The binder covers a mostly helical surface of an RNA polymerase sigma factor from the Bacteroidota/Chlorobiota group, where hydrophobic side chains lie among acidic and basic ones. All structures and binding effects described here come from computation, and none is an experimental measurement.

The target sequence is: MKNGLRDDPAFLEALSLHHDDLARFARSLTRSRDDAQDLVAETILKTLESWNSVRDPQAFRTYLFRTAHRVYMRQQLRRRLFHPWPEDLDIVASDPQPDTQTDASLVRAMLQRLPAQYRECLVMVDVLGWTPAEVVEIHGGTVGGLKARLLRAREALRKEAMRGQHE

The starting binder, an 86-residue minibinder, is: MFDEKDFEKLKKKIKEKREKNPDISPDDFAKSVAKDLIEAFEKAGSNVKNYDDFRMQLLLVSVFLGNPELFKLAWKEAKKILKKRR

Here is the predicted structure of the unmutated complex.
Amino acid sequence: MKNGLRDDPAFLEALSLHHDDLARFARSLTRSRDDAQDLVAETILKTLESWNSVRDPQAFRTYLFRTAHRVYMRQQLRRRLFHPWPEDLDIVASDPQPDTQTDASLVRAMLQRLPAQYRECLVMVDVLGWTPAEVVEIHGGTVGGLKARLLRAREALRKEAMRGQHE
Amino acid sequence: MFDEKDFEKLKKKIKEKREKNPDISPDDFAKSVAKDLIEAFEKAGSNVKNYDDFRMQLLLVSVFLGNPELFKLAWKEAKKILKKRR
């Protein structure tokens, strides 16, 4: 384990305050617990690599989640690069049926059928409870633009839920 | 998990609750809705003690019923109720 690579108690303390939210973010956005653990681990590692002990600790949450966003989007880009057109999508075979169906696993499957940018804003706002202004601090853009995307994301999820009820 | 009939039942119950008591405060309404959510999820077989399951189903309810601010308040009240039952 390389926790001693950054022998900085302030980093560990700051991380402990936000680790649960990071885990919820990752679990809601990814297809499996393994993928969620990978997203969390990579986010922590990248944050540690660029963390400076003189950096403002009150900005830690924003920095951590900007890093998580970049890691997540890079993972989504890699999926698209493996399958830029649809013929080879099945190698990513990342549409798993959950082995044990829980309510959460069914909703996550619906989320996975949405565009990634819809999925992320739903999770940040409607699951984690962030305000649109807080999300814009991470993503950039405008509050109005985010609110419009959120409206479209909510409608898309509603349509996915209705489609599943006829099968 | 909630199906379309479960959503429509809940929607109707919340609508009737507002109509019967149009002067209800937002906080009292949210508390009453939280009780209804817990009962409905339990009747549907959901494990309401699993906050992950509850939160994900609540996401669906909020988009189906189109009132995310009510359900954010109701979630806060539901957590209080469920914490007392432990």

The binder meets the target mainly through helix 3. Each round mutates the incumbent, the best design so far, and is judged against it. Mutations always refer to binder residues.

The first round makes R55K in helix 3, where the arginine hydrogen-bonds to the backbone of target V127 and lies near the like charge of target R24. Is binding lost? Yes, predicted binding declines steeply, and the variant has no reliable placement on the target. Lysine keeps the charge, so the likely difference is arginine's longer reach and its broad, hydrogen-bonding guanidinium group.

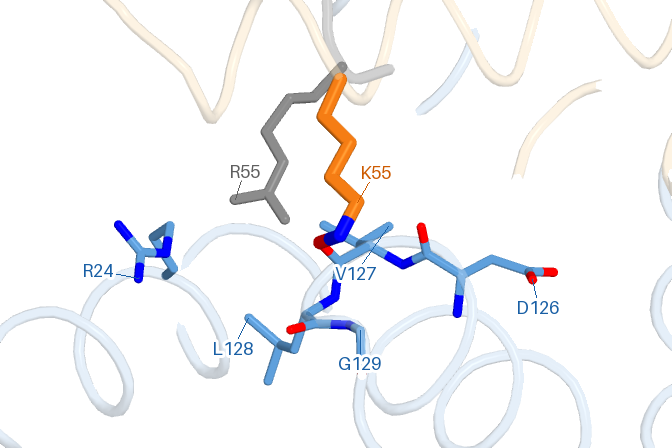
R55K is shown with target R24, D126, V127, L128 and G129, with the old side chain gray, the new one orange and the target's residues blue. The close-ups each come from a single predicted structure, whose polar contacts are dashed; the description keeps to bonds found in a majority of the models.

Binder E4, in helix 1, makes a backbone hydrogen bond to target Q165. Where does E4H stand relative to the incumbent? It falls behind in the prediction, and its position on the target becomes uncertain. A backbone bond does not obviously depend on the side chain, so the contact explains little. Glutamate may help stabilize the start of the helix, where negative charge is generally favorable.

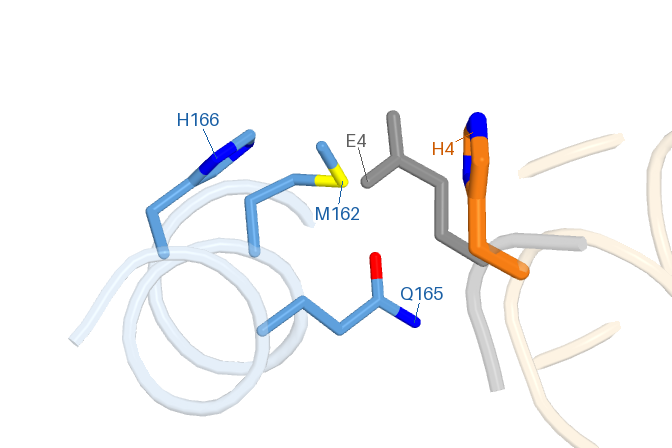
E4H is shown with target M162, Q165 and H166.

The binder's first residue, M1, sits in a loop and rests against target L106 and M110. Is binding better after M1Y, or not? It is not: the prediction is far worse, with no dependable bound arrangement. Flexible methionine can mold itself to these hydrophobic neighbors, which a rigid ring with a polar tip may be unable to do.

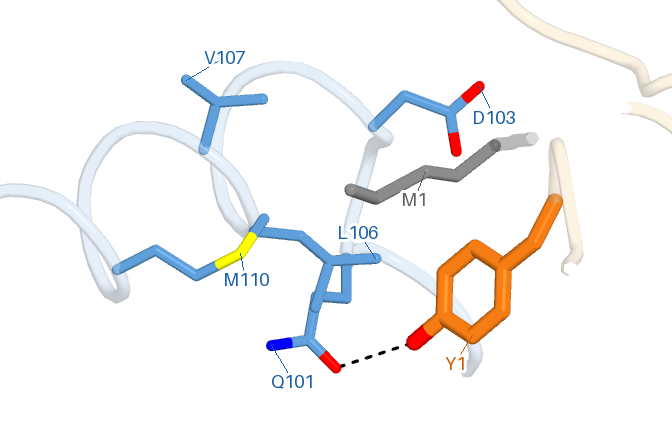
M1Y is shown with target Q101, D103, L106, V107 and M110.

Next comes F7E/S46Y. Binder F7, in helix 1, has no consistent contact with the target, while S46, in a loop, hydrogen-bonds to target D103. Does this pair cost binding? Yes, the predicted loss is large, and the model cannot settle on a complex. Tyrosine may be too long to replace serine's bond, or glutamate may disturb the binder's own packing at position 7. The two effects cannot be separated.

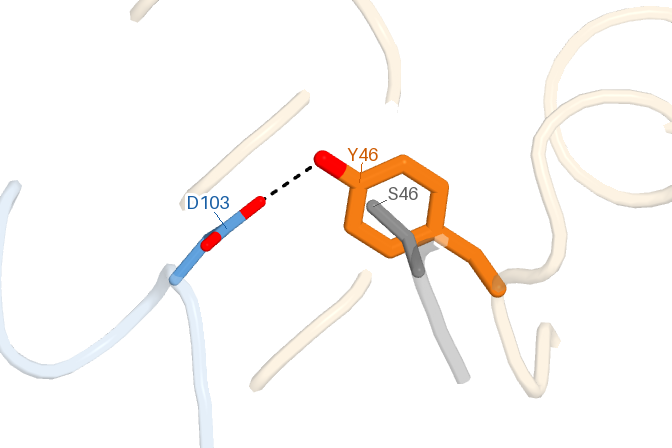
S46Y, one mutation of the pair, is shown with target D103.

Binder D3, in the opening loop, only grazes target Q165. How does D3S compare with the incumbent? The two are about level in predicted binding, and the starting design stays. Serine grazes Q165 too. Elsewhere, binder D53 shifts its packing from target D103 to A104 and away from D103's like charge. Position 3 seems too peripheral for this exchange to matter much.

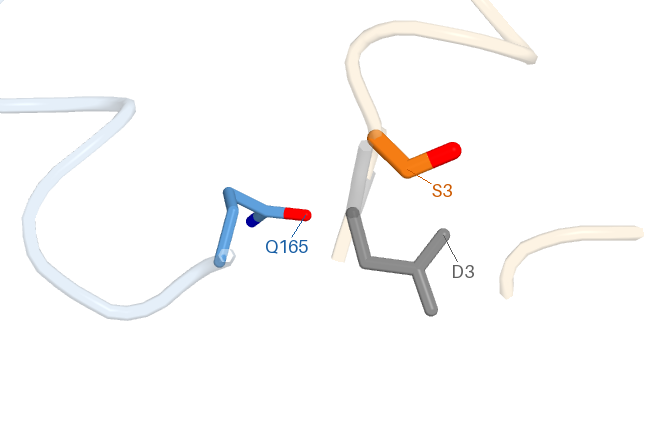
D3S is shown with target Q165.

In helix 3, binder Q57 lies against target D103 and hydrogen-bonds to it. Does Q57E improve binding, or not? No, the modelled result is far worse, and no trustworthy pose emerges. Glutamate has nearly the shape of glutamine, but it lacks the amide that donates a hydrogen bond and brings a negative charge to an aspartate. Both changes probably hurt.

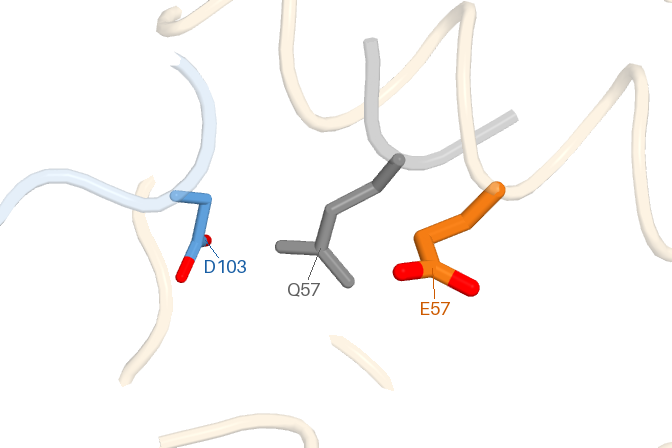
Q57E is shown with target D103, with the variant laid onto the earlier design's pose.

Binder L59, also in helix 3, nestles among target L111, D126, V127 and L157. Is binding lost with L59F? No, the prediction is a gain, and this variant becomes the incumbent. Phenylalanine keeps those neighbors and also reaches target V107 and L122, which suggests that the largely hydrophobic pocket has room that leucine leaves unfilled.

The surrounding interface adjusts as well. Binder F7 now touches target M162, and binder V63 trades packing on target R158 for D126. Binder L60 loses target V107, and binder R55 loses its bond to the target V127 backbone, so that bond is evidently dispensable in this design.

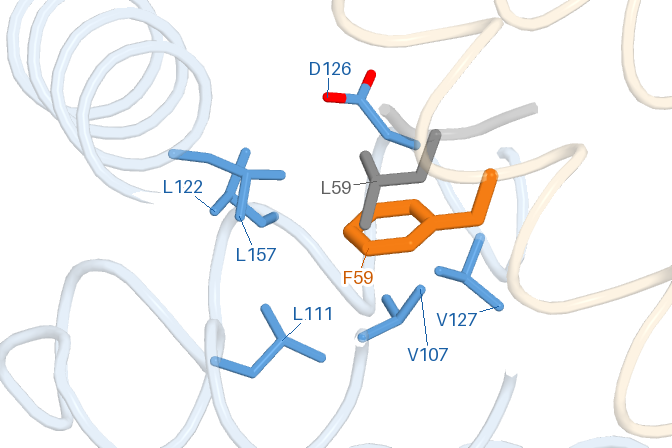
L59F is shown with target V107, L111, L122, D126, V127 and L157.

Q57Y returns to the binder glutamine that packs against and hydrogen-bonds to target D103. Where does it stand against the incumbent? It is predicted to be far behind, without a convincing bound position. Tyrosine can donate a hydrogen bond, but from the end of a bulky ring. Together with Q57E, this suggests that the site needs a neutral donor of about glutamine's size.

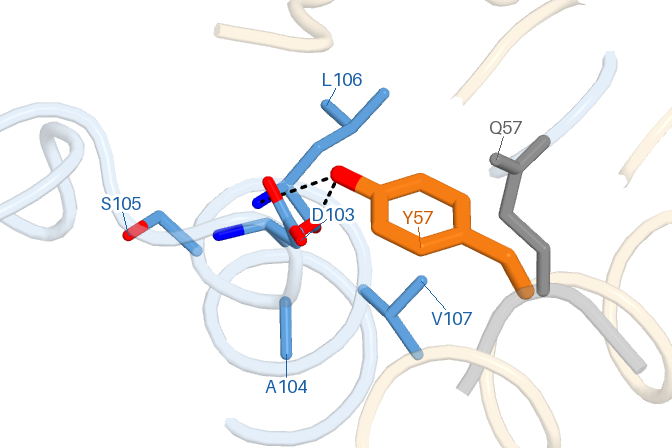
Q57Y is shown with target D103, A104, S105, L106 and V107.

In the incumbent, binder E4 leans on target M162, and L60 in helix 3 leans on target L157. Is binding better after E4D/L60K, or not? It is computed to be much worse, and the binder's placement is unresolved. A charged lysine in a hydrophobic contact is the natural suspect. However, aspartate also shortens the reach of position 4, and neither mutation is tested alone.

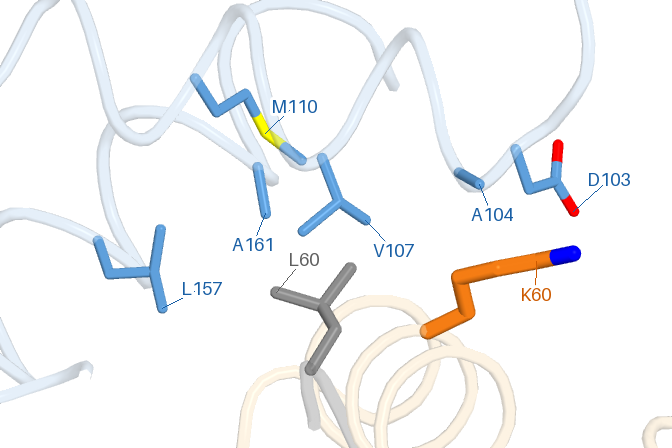
L60K, one mutation of the pair, is shown with target D103, A104, V107, M110, L157 and A161.

Binder M56, in helix 3, lies across target A104, V107 and R108. Does binding suffer with M56Q? Yes, it drops sharply in the model, which finds no secure way to dock the variant. Glutamine is similar in length, so polarity is the likelier cause: an amide pressed against alanine and valine gives up water without finding good hydrogen-bond partners.

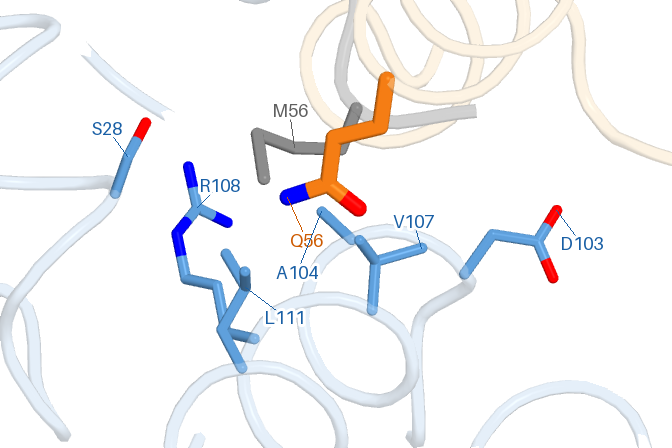
M56Q is shown with target S28, D103, A104, V107, R108 and L111, with the variant laid onto the earlier design's pose.

Binder M1 now touches target D103, L106, V107 and M110. Binder D53, in helix 3, hydrogen-bonds to target T102 and the backbone of D103 and A104, and it packs against D103 despite their shared charge. How does M1R/D53E rank beside the incumbent? Its predicted binding lags far behind, and no well-defined complex forms. Arginine puts a charge on a mostly hydrophobic patch, while the longer glutamate may overshoot aspartate's hydrogen bonds. Either or both could be responsible.

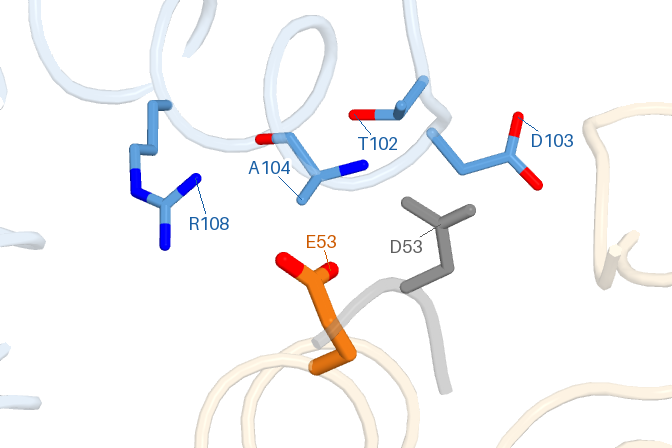
D53E, one mutation of the pair, is shown with target T102, D103, A104 and R108.

Over in helix 4, binder K72 just brushes target G129, a loop residue. Is binding better with K72R, or not? It is better, by prediction, and K72R joins L59F in the incumbent. Arginine settles against G129, while binder M1 loses contact with target M110 and binder F7 with target M162. Glycine leaves the backbone exposed, and a long side chain with a flat end may lie against it more effectively.

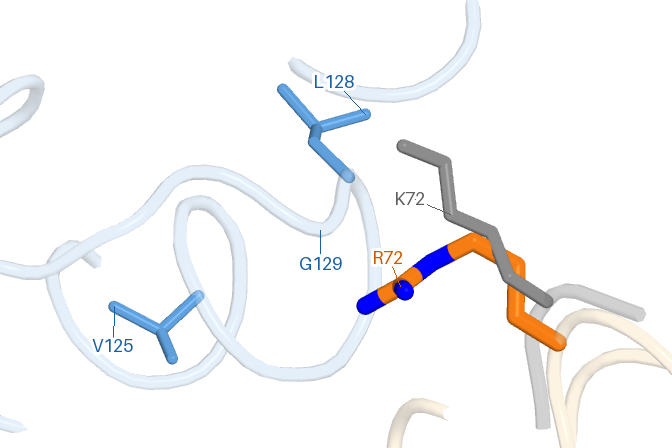
K72R is shown with target V125, L128 and G129.

R72A shortens the binder arginine that now rests on target G129. Is binding lost? Yes, it is expected to weaken, so arginine stays. Alanine makes no lasting contact with the target. With arginine ahead of both lysine and alanine, reaching and covering G129 looks useful, and positive charge alone seems insufficient.

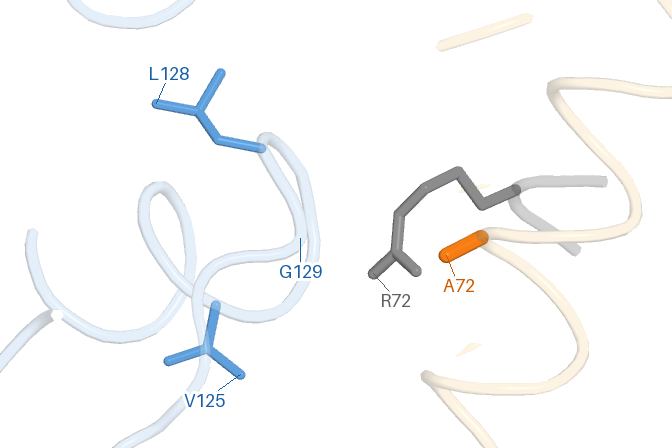
R72A is shown with target V125, L128 and G129.

Binder N67, in the loop after helix 3, has no regular contact with the target. Where does N67R stand relative to the incumbent? The prediction puts it far behind. Arginine finds no regular contact either, so the contacts do not explain the loss. Asparagine may support the turn between the binder's helices.

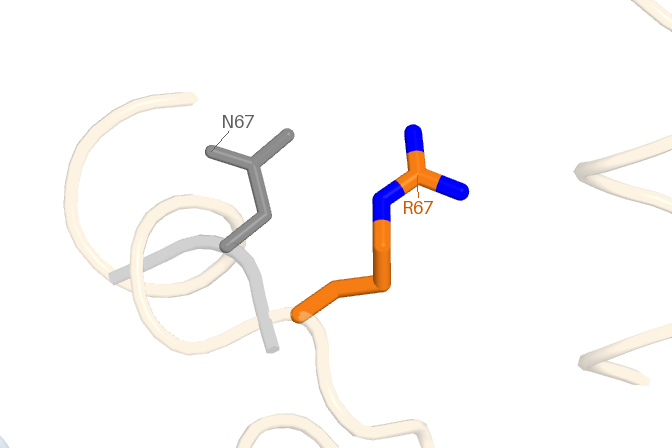
N67R is shown with no target residue close enough to be drawn.

Neither binder F7, in helix 1, nor D27, in helix 2, holds a stable contact with the target in the incumbent. Is binding better after F7Y/D27E, or not? Yes, modelled binding improves, and both mutations are carried forward. Binder Y7 packs against target M162, while E27 still has no stable contact. Aromatic rings pair well with methionine, making tyrosine a plausible contributor, but glutamate also favors helices more than aspartate does. Neither can be credited alone.

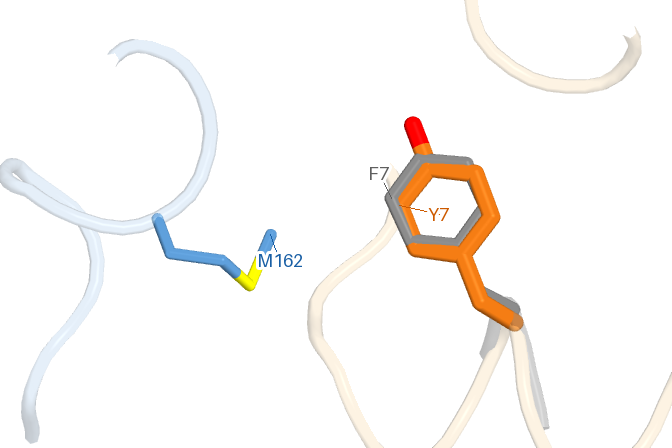
F7Y, one mutation of the pair, is shown with target M162.

The best design overall carries F7Y/D27E/L59F/K72R. It has a confidently modelled interface and is predicted to bind far better than the starting design.

Its sequence is: MFDEKDYEKLKKKIKEKREKNPDISPEDFAKSVAKDLIEAFEKAGSNVKNYDDFRMQLFLVSVFLGNPELFRLAWKEAKKILKKRR

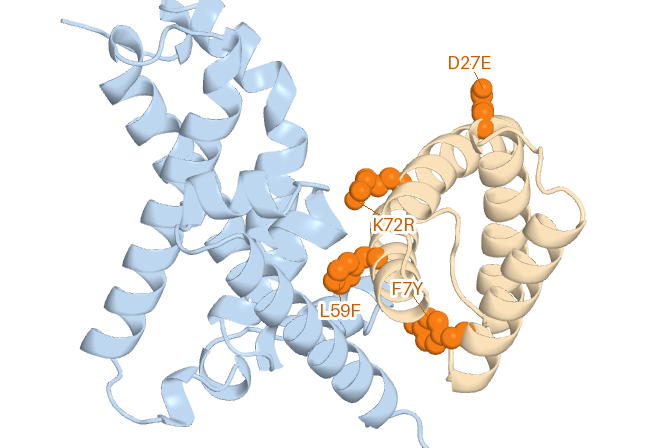
The whole final complex is shown with the target pale blue, the binder pale orange and the side chains that differ from the start as orange spheres.

The predictions favor a binder whose helix 3 presents a hydrophobic face to this target. Phenylalanine is preferred to leucine at binder position 59, amid target V107, L111, V127 and L157, and methionine to glutamine at 56. Binder L60, V63 and F64 extend that face toward target M110, L157 and A161, though none is tested alone.

Around target D103, the modelled interface uses compact hydrogen-bonding side chains: binder S46, D53 and Q57, with the clearest evidence for glutamine at 57. Binder D52 adds an untested salt bridge to target R108. Toward the edges, the predictions favor arginine at binder positions 55 and 72, methionine at 1 and glutamate at 4, and the best design places tyrosine at 7 against target M162.

The predictions argue against polar or charged groups on the hydrophobic face, an acid or bulky ring at position 57, and a tyrosine at position 1. They also caution against treating lysine as equal to arginine, or assuming that a residue without target contacts, such as binder N67, is free to change.